# Fitting a nanobody to the repressor DicA

A binder for this site on DicA, a bacterial transcriptional repressor, faces a mixed surface. Leucine and valine side chains lie close to glutamates, a lysine and loop backbone. Covering the nonpolar groups can be favorable, but any polar group covered along with them needs a partner to replace the water it loses.

The target sequence was: MAGTNSDQKSIANRLKSAREQAGLSQGQVAKLVGMHRPTISEIEAGRRSVKAQEVSTFSELYEVSEDWLLSGMEHLTTTIELAARELKGLTPDDLNTVLNTIRRLRTCREADNE

The starting nanobody, which was the first baseline, was: QVQLVETGGGLVQAGGSLRLSCATSGFISRVSIMGWYRQAPGKERELVASITRLGVTDYADSVKGRFTISRDNAKNTISLEMNSLKPDDTAVYYCNIKDLRPGGTENWGQGTQVTVSS

Predicted starting complex, target first:
């Protein structure tokens, strides 16, 4: 998945966004991670793929997950895991109520997409 | 409120070794650069060695191969192992931490004297 042209641009955009959210320049990041600034620029432009070890380094530096950098999906996965734990102890009646609520929310969201 | 305390200075003969340690009172951010500077009498303070939380090091040319900077993340300490000391290494050594975020602080220790006798 990482390494296709489309994936490379998406990862590049998330890396640039994470750097900007941290308030760091490309030069500062280069110094912090031991790279040349032009290399950071090429990665963020999507002209250079990011290596697996580099993903780990940026994840640690920017305090974001590798999953988010690679795919953008970290927060939803964690929320689903929490929801699964909360559902485990429900009675059948309570579970049905939750399922009906989920169905209503999905129907409402589909109408909003019109 | 970040306090830096250097220890390990002293008098040593040329060719000898010393290990400096810097204890911090607080958390070192992931975007901080930590380092040792030194200042000899009549000279400007100069960078000796720096290290990032990711372990990226940099050294002044005058100390490469003789000095090693290291960090213990769990103890929030920064160490400088100095080998093959020369009289030219005589100086007050200062620990420094600079947070690179906008509005980030730079903190200095009070310094520890290193004297290398010939």
């Amino acid at each position: 998945m990482a390494g296709t042209n489309s994936d490379q641009k998406s990862i590049a955009n998330r890396l640039k966004s994470a750097r900007e959210q941290a308030g760091l320049s490309q030069g500062q990041v280069a110094k912090l991670v031991g790279m040349h600034r032009p290399t950071i620029s090429e990665i963020e432009a999507g002209r250079r793929s990011v290596k697996a070890q580099e993903v780990s380094t940026f994840s640690e530096l920017y305090e974001v997950s590798e999953d988010w950098l690679l795919s953008g999906m970290e927060h939803l996965t964690t929320t689903i895991e929490l929801a699964a734990r909360e559902l485990k102890g429900l009675t059948p009646d309570d579970l049905n109520t939750v399922l009906n609520t989920i169905r209503r929310l999905r129907t409402c969201r589909e109408a909003d997409n019109e | 409120q970040v306090q830096l305390v250097e220890t390990g200075g002293g008098l040593v003969q040329a060719g000898g070794s010393l290990r400096l340690s810097c204890a911090t009172s607080g958390f070192i951010s992931r975007v901080s650069i930590m380092g040792w500077y030194r200042q000899a009498p009549g000279k400007e303070r100069e960078l000796v060695a720096s290290i990032t939380r990711l372990g990226v090091t940099d050294y002044a040319d005058s100390v490469k191969g003789r000095f090693t900077i290291s960090r213990d993340n769990a103890k929030n300490t920064i160490s400088l192992e100095m080998n093959s000391l020369k009289p030219d290494d005589t100086a007050v050594y200062y620990c420094n931490i600079k947070d690179l975020r906008p509005g980030g602080t730079e903190n200095w220790g009070q310094g520890t004297q290193v004297t290398v006798s010939s």

All structures and binding outcomes here came from computation, and none was measured. Numbering runs sequentially along each chain, without an antibody scheme. Target residues are labelled as such, and all others are the binder's.

## Around target L32 and the acidic edge

With S32G+I33R, the binder's predicted hold on the target loosened greatly. In CDR1, S32 had only grazed target L32, while I33 had rested against target K31 and L32. The variant had no reliable pose. Arginine beside a lysine may have been repelled, and glycine may have made the loop too flexible.

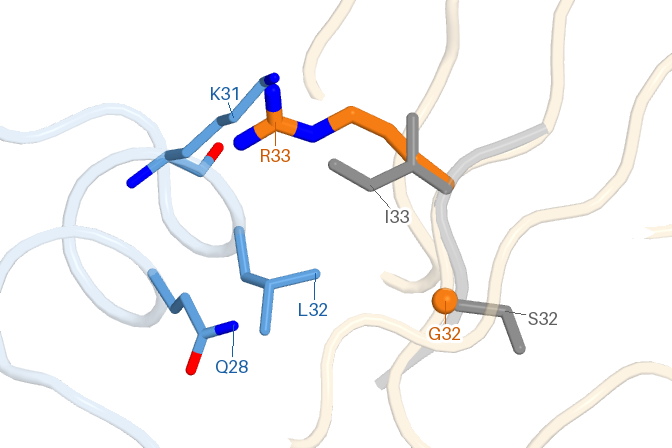
S32G+I33R is overlaid on the earlier pose near target Q28, K31 and L32, with old side chains gray, new ones orange and target residues blue. In every panel, a dashed line is a polar contact in that particular model; some don't hold up in repeat predictions, and the text doesn't count them.

Under V56M+R101T, predicted affinity fell sharply. V56 in CDR2 had covered target V33 and G34, and R101 in CDR3 had brushed target A22 and L24. No dependable pose emerged. A long, flexible methionine may fit this spot less well than compact valine, although the loss of arginine could also have mattered.

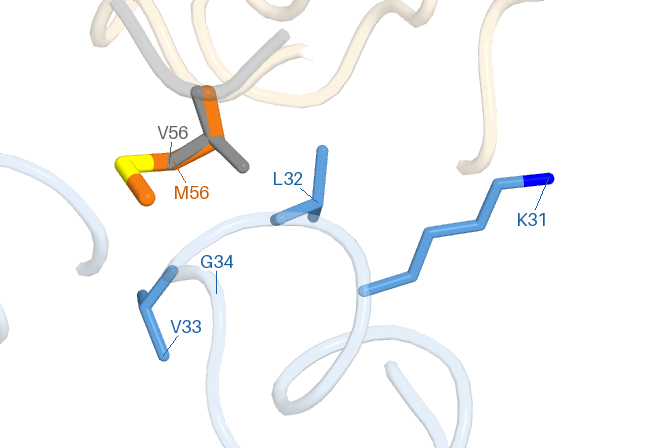
V56M is shown with target K31, L32, V33 and G34.

The R30Y+R101Y variant was predicted to bind far less tightly than the baseline. R30 in CDR1 had lain against target E60 and E63, forming a salt bridge with the latter. Tyrosine cannot supply that charge, but with R101 also replaced and the pose uncertain, the cause remained open.

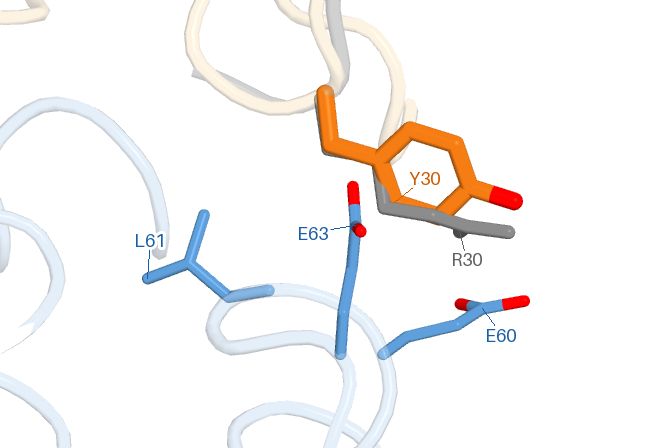
R30Y is overlaid on the earlier pose beside target E60, L61 and E63.

With T52Y+R101Y, modelled binding weakened greatly. T52 in CDR2 had both touched target L32 and hydrogen-bonded to its backbone. Tyrosine carries its hydroxyl much farther out and probably could not preserve that close fit. However, the variant could not be placed reliably, and it shared R101Y with the previous design.

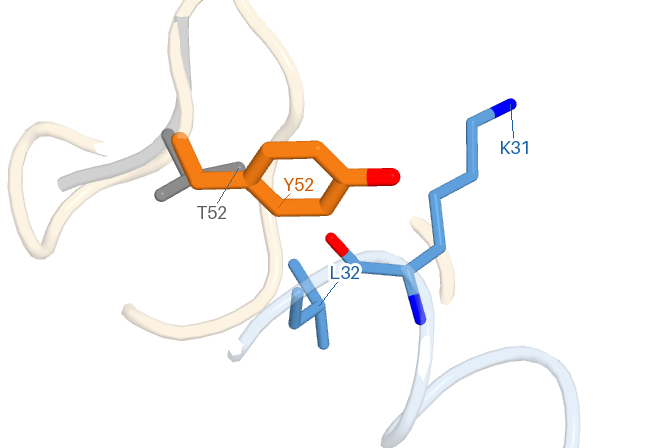
T52Y is overlaid on the earlier pose near target K31 and L32.

## Position 54 and the nonpolar surface

Consider V31I+L54V, which badly hurt predicted binding. V31 in CDR1 had nestled among target L24, L32 and L61, while L54 in CDR2 had met target V33. Although both replacements were conservative, no trustworthy pose resulted. Isoleucine may have crowded the leucines, or valine may have fallen short of the surface.

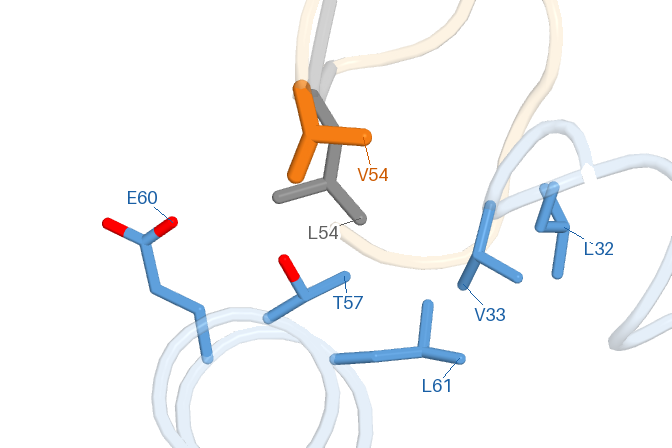
L54V is overlaid on the earlier pose with target L32, V33, T57, E60 and L61.

With I33L+L54N in place, the binder underperformed the baseline in the prediction, again without a dependable pose. Leucine changed the shape presented to target K31 and L32, and asparagine put a polar amide where L54 had touched target V33. Either could have spoiled the nonpolar fit.

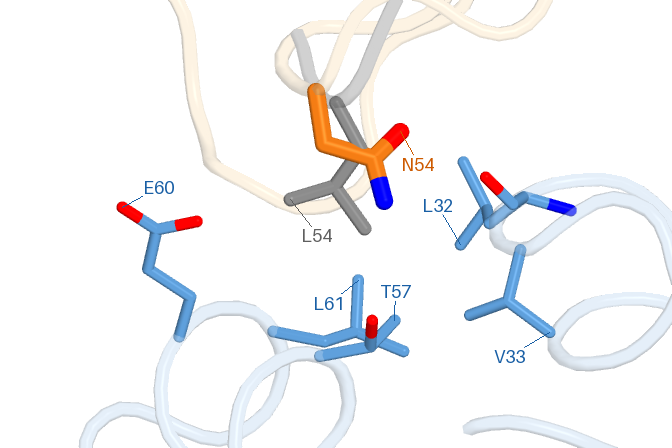
L54N is overlaid on the earlier pose with target L32, V33, T57, E60 and L61.

With L54F, the predicted hold on the target tightened. Where leucine had met target V33, phenylalanine reached the helix bearing target T57, E60 and L61. Elsewhere, L100 in CDR3 gained a backbone hydrogen bond to target Q28. The broad ring probably covered more surface, including the carbon portions of polar side chains. L54F was carried forward as the baseline.

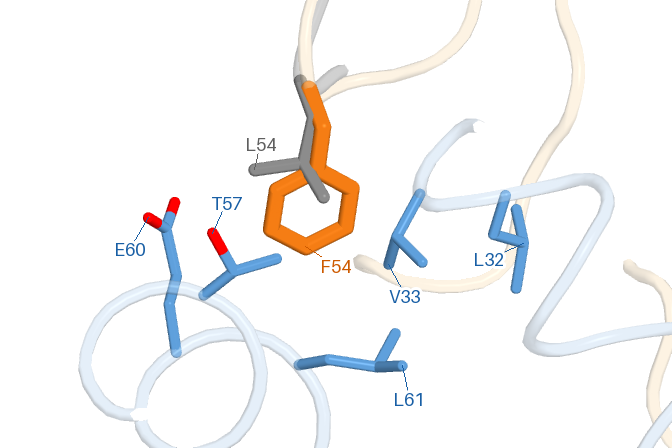
L54F is shown with target L32, V33, T57, E60 and L61.

## CDR3 and the target's leucines

Under L100R, computed affinity dropped steeply. Besides its backbone hydrogen bond, L100 had pressed against target Q28 and L32. The arginine variant had no credible pose, which suggested that a long, charged side chain was a poor substitute for leucine here.

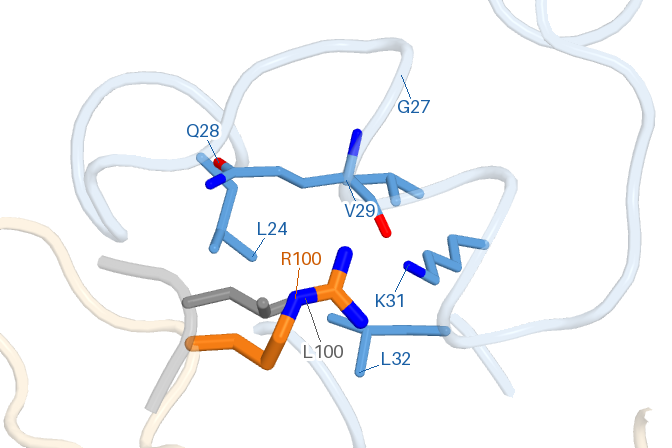
L100R is overlaid on the earlier pose among target L24, G27, Q28, V29, K31 and L32.

The P102Q variant was predicted to bind about as tightly as the baseline. Proline and glutamine both only skimmed target G23, so this CDR3 position apparently did not depend on proline's rigidity. The replacement was not kept.

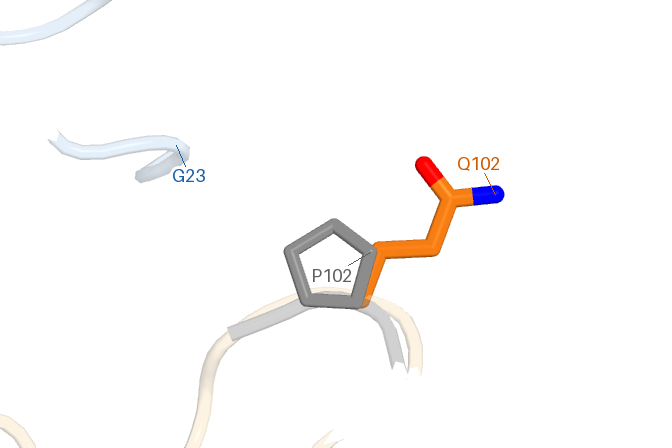
P102Q is shown beside target G23.

With V31D, predicted binding weakened severely. V31 had been lying against target L24 and L32, and the variant had no reliable pose. A carboxylate among leucines would probably give up water without gaining a partner.

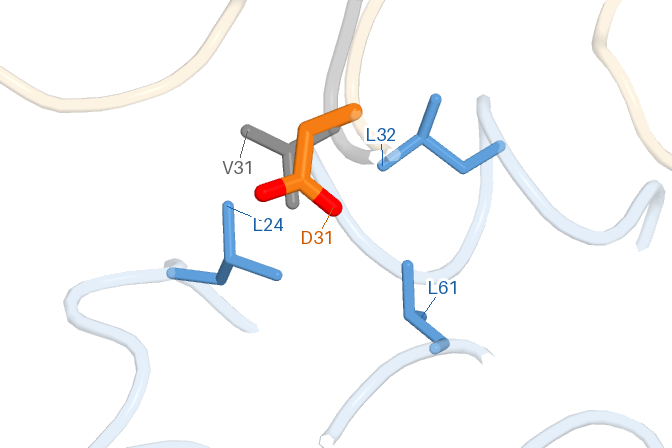
V31D is shown with target L24, L32 and L61.

Next came L100T+P102L, which greatly harmed modelled binding. T100 kept the backbone hydrogen bond to target Q28 but lost leucine's packing against target Q28 and L32. The pose shifted, and L102 grazed target Q28 instead of target G23. Alongside L100R, this suggested that the leucine side chain mattered beyond its backbone bond.

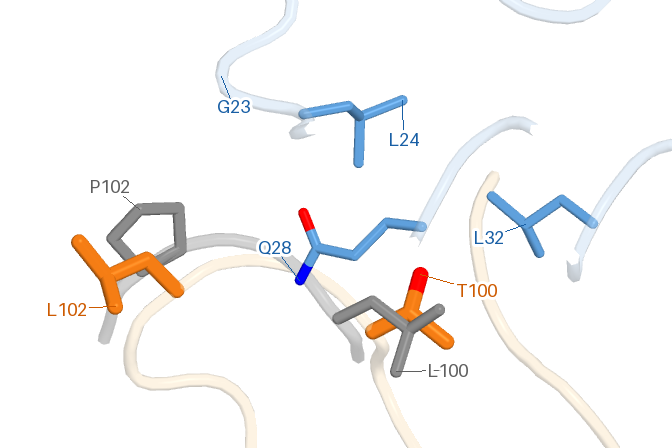
L100T+P102L is shown with target G23, L24, Q28 and L32.

## CDR1 and its surroundings

With R30S+S32Y in place, the binder fell below the baseline in predicted binding. R30 had offered packing, a salt bridge to target E63 and a hydrogen bond to the backbone of target E60. S30 instead hydrogen-bonded to target E63 and the backbone of target L61, perhaps an inadequate exchange. Y32, like serine, scarcely met target L32.

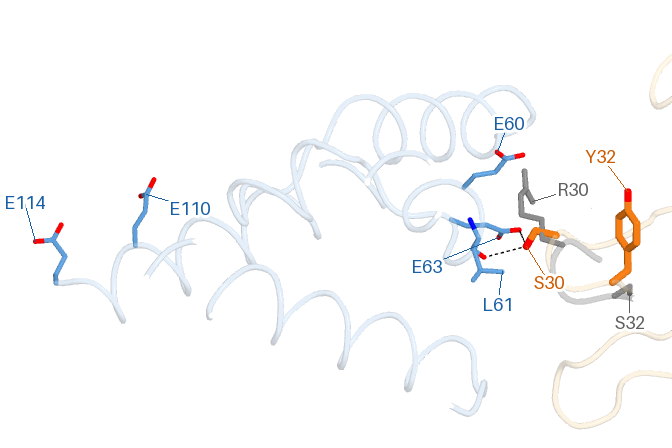
R30S+S32Y is shown with target E60, L61, E63, E110 and E114.

With S29R+F54K, the predicted hold loosened greatly, and no dependable pose remained. S29 had made no lasting contact, whereas F54 had covered target T57, E60 and L61. Losing the ring was the likelier cause, even though lysine might have paired with the glutamate.

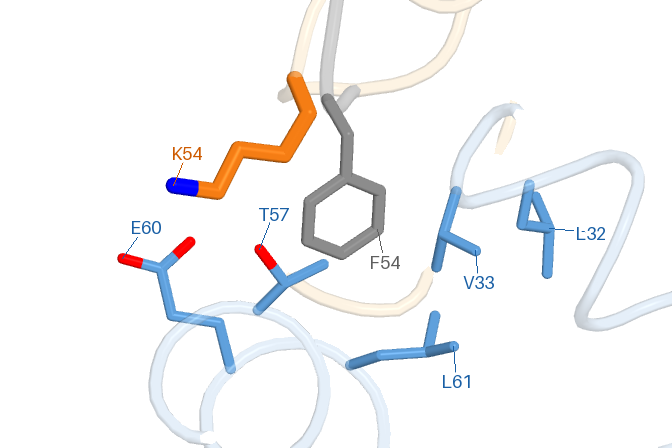
F54K is shown with target L32, V33, T57, E60 and L61.

Under S29G+S32H, predicted affinity went down. Position 29 still had no steady partner, and H32 brushed target L32 much as serine had. These contacts did not explain the loss.

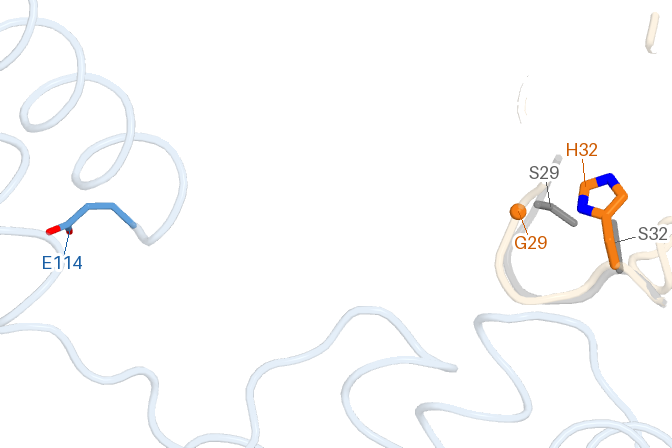
S29G+S32H is shown with target E114.

## The loops facing target E60 and G23

The R53Y+P102R variant was predicted to bind more tightly than the baseline. R53 in CDR2 had lacked a steady contact, but Y53 lay against target E60. R102 turned a glancing contact with target G23 into a hydrogen bond between the two backbones. Proline lacks a backbone NH, but glutamine has one and had brought no gain, so removing proline was probably not the whole explanation. Neither replacement could be credited alone, and both entered the baseline.

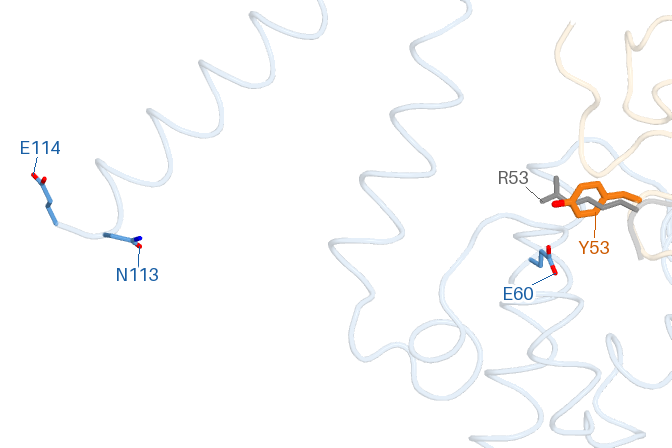
R53Y is shown with target E60, N113 and E114.

With S32W+F54D, computed binding weakened sharply. W32 only grazed target L32, as serine had. D54 gave up the ring's packing on target V33, T57, E60 and L61, merely brushing target L32 and V33. Repulsion from target E60 may have contributed.

The pose also shifted. R30 moved its salt bridge from target E63 to E60, V31 left target L24, and T52 lost its bond to the backbone of target L32. New contacts, from T52 to target K31 and from R101 to the backbone of target L61, apparently did not compensate.

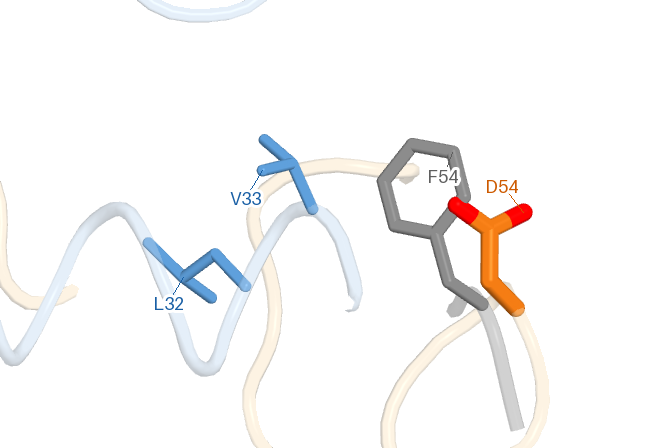
F54D is shown with target L32 and V33.

Now take V31A+E106T, which helped predicted binding. A31 kept valine's contact with target L24 but not with target L32, and neither residue at CDR3 position 106 touched the target steadily. R102 settled against target G23, while R30 lost its salt bridge to target E63. Alanine may have eased crowding, or removing a negative charge may have suited this acidic site, but the contacts did not settle it. Both replacements joined the baseline.

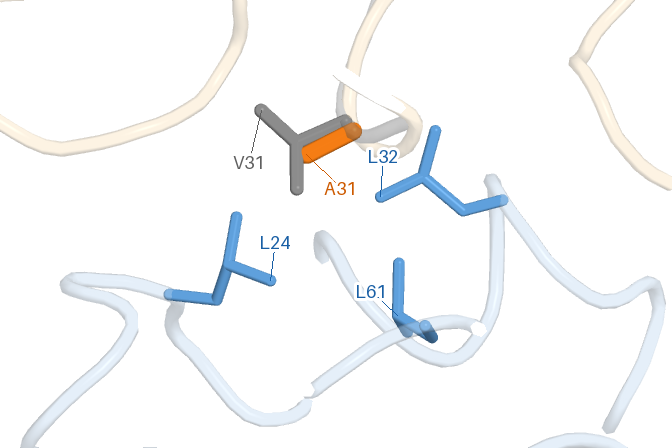
V31A is shown with target L24, L32 and L61.

With S32G+F54R in place, the binder was predicted to fall far short of the baseline. G32 still only skimmed target L32. R54 touched and hydrogen-bonded to target T57 and formed a salt bridge with target E60, but lost the ring's contacts with target V33 and L61.

Elsewhere, R30 and Y53 lost hydrogen bonds to target E60, and A31 left target L24, while I33 gained packing on target L32 and R102 a backbone bond to target A22. The new salt bridge probably could not repay the lost nonpolar cover and the disturbed neighbors.

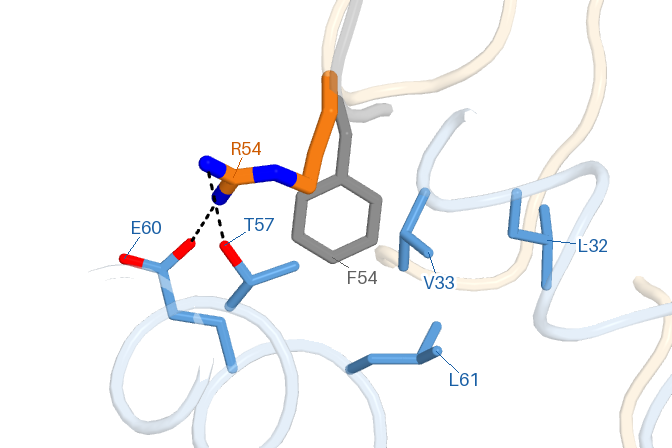
F54R is shown with target L32, V33, T57, E60 and L61.

## What this target wants

The best design carried V31A+R53Y+L54F+P102R+E106T. It had a confidently modelled interface and was predicted to bind far better than the starting nanobody.

Its sequence was: QVQLVETGGGLVQAGGSLRLSCATSGFISRASIMGWYRQAPGKERELVASITYFGVTDYADSVKGRFTISRDNAKNTISLEMNSLKPDDTAVYYCNIKDLRRGGTTNWGQGTQVTVSS

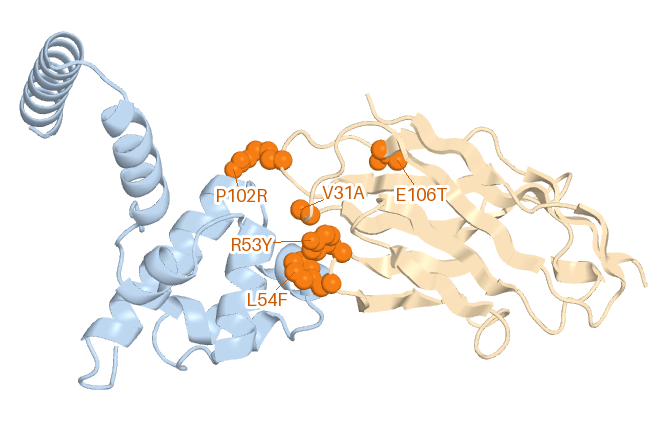
The final complex is shown with the target pale blue, the binder pale orange and side chains that differ from the start as orange spheres.

The predictions favored a nonpolar center, most clearly an aromatic ring at position 54 spanning target V33, T57, E60 and L61. They also favored leucine at 100 against target Q28 and L32, and a small nonpolar residue at 31 beside target L24. I33 on target K31, V56 on target V33 and G34, and T52 bonded to the backbone of target L32 appeared worth keeping, although each was only changed in a pair.

Around that center, the favored design used long or aromatic polar side chains. R30 and Y53 packed against and hydrogen-bonded to target E60, R101 lay on target L24, and R102 bonded to the backbone of target E20 and G23. The salt bridge to target E63 was not essential.

The predictions argued against charge at positions 31, 54 and 100, and against shrinking 54 or 100. Larger residues at 32 added no real contact, and every design that changed S32 fared worse, though always with a second replacement.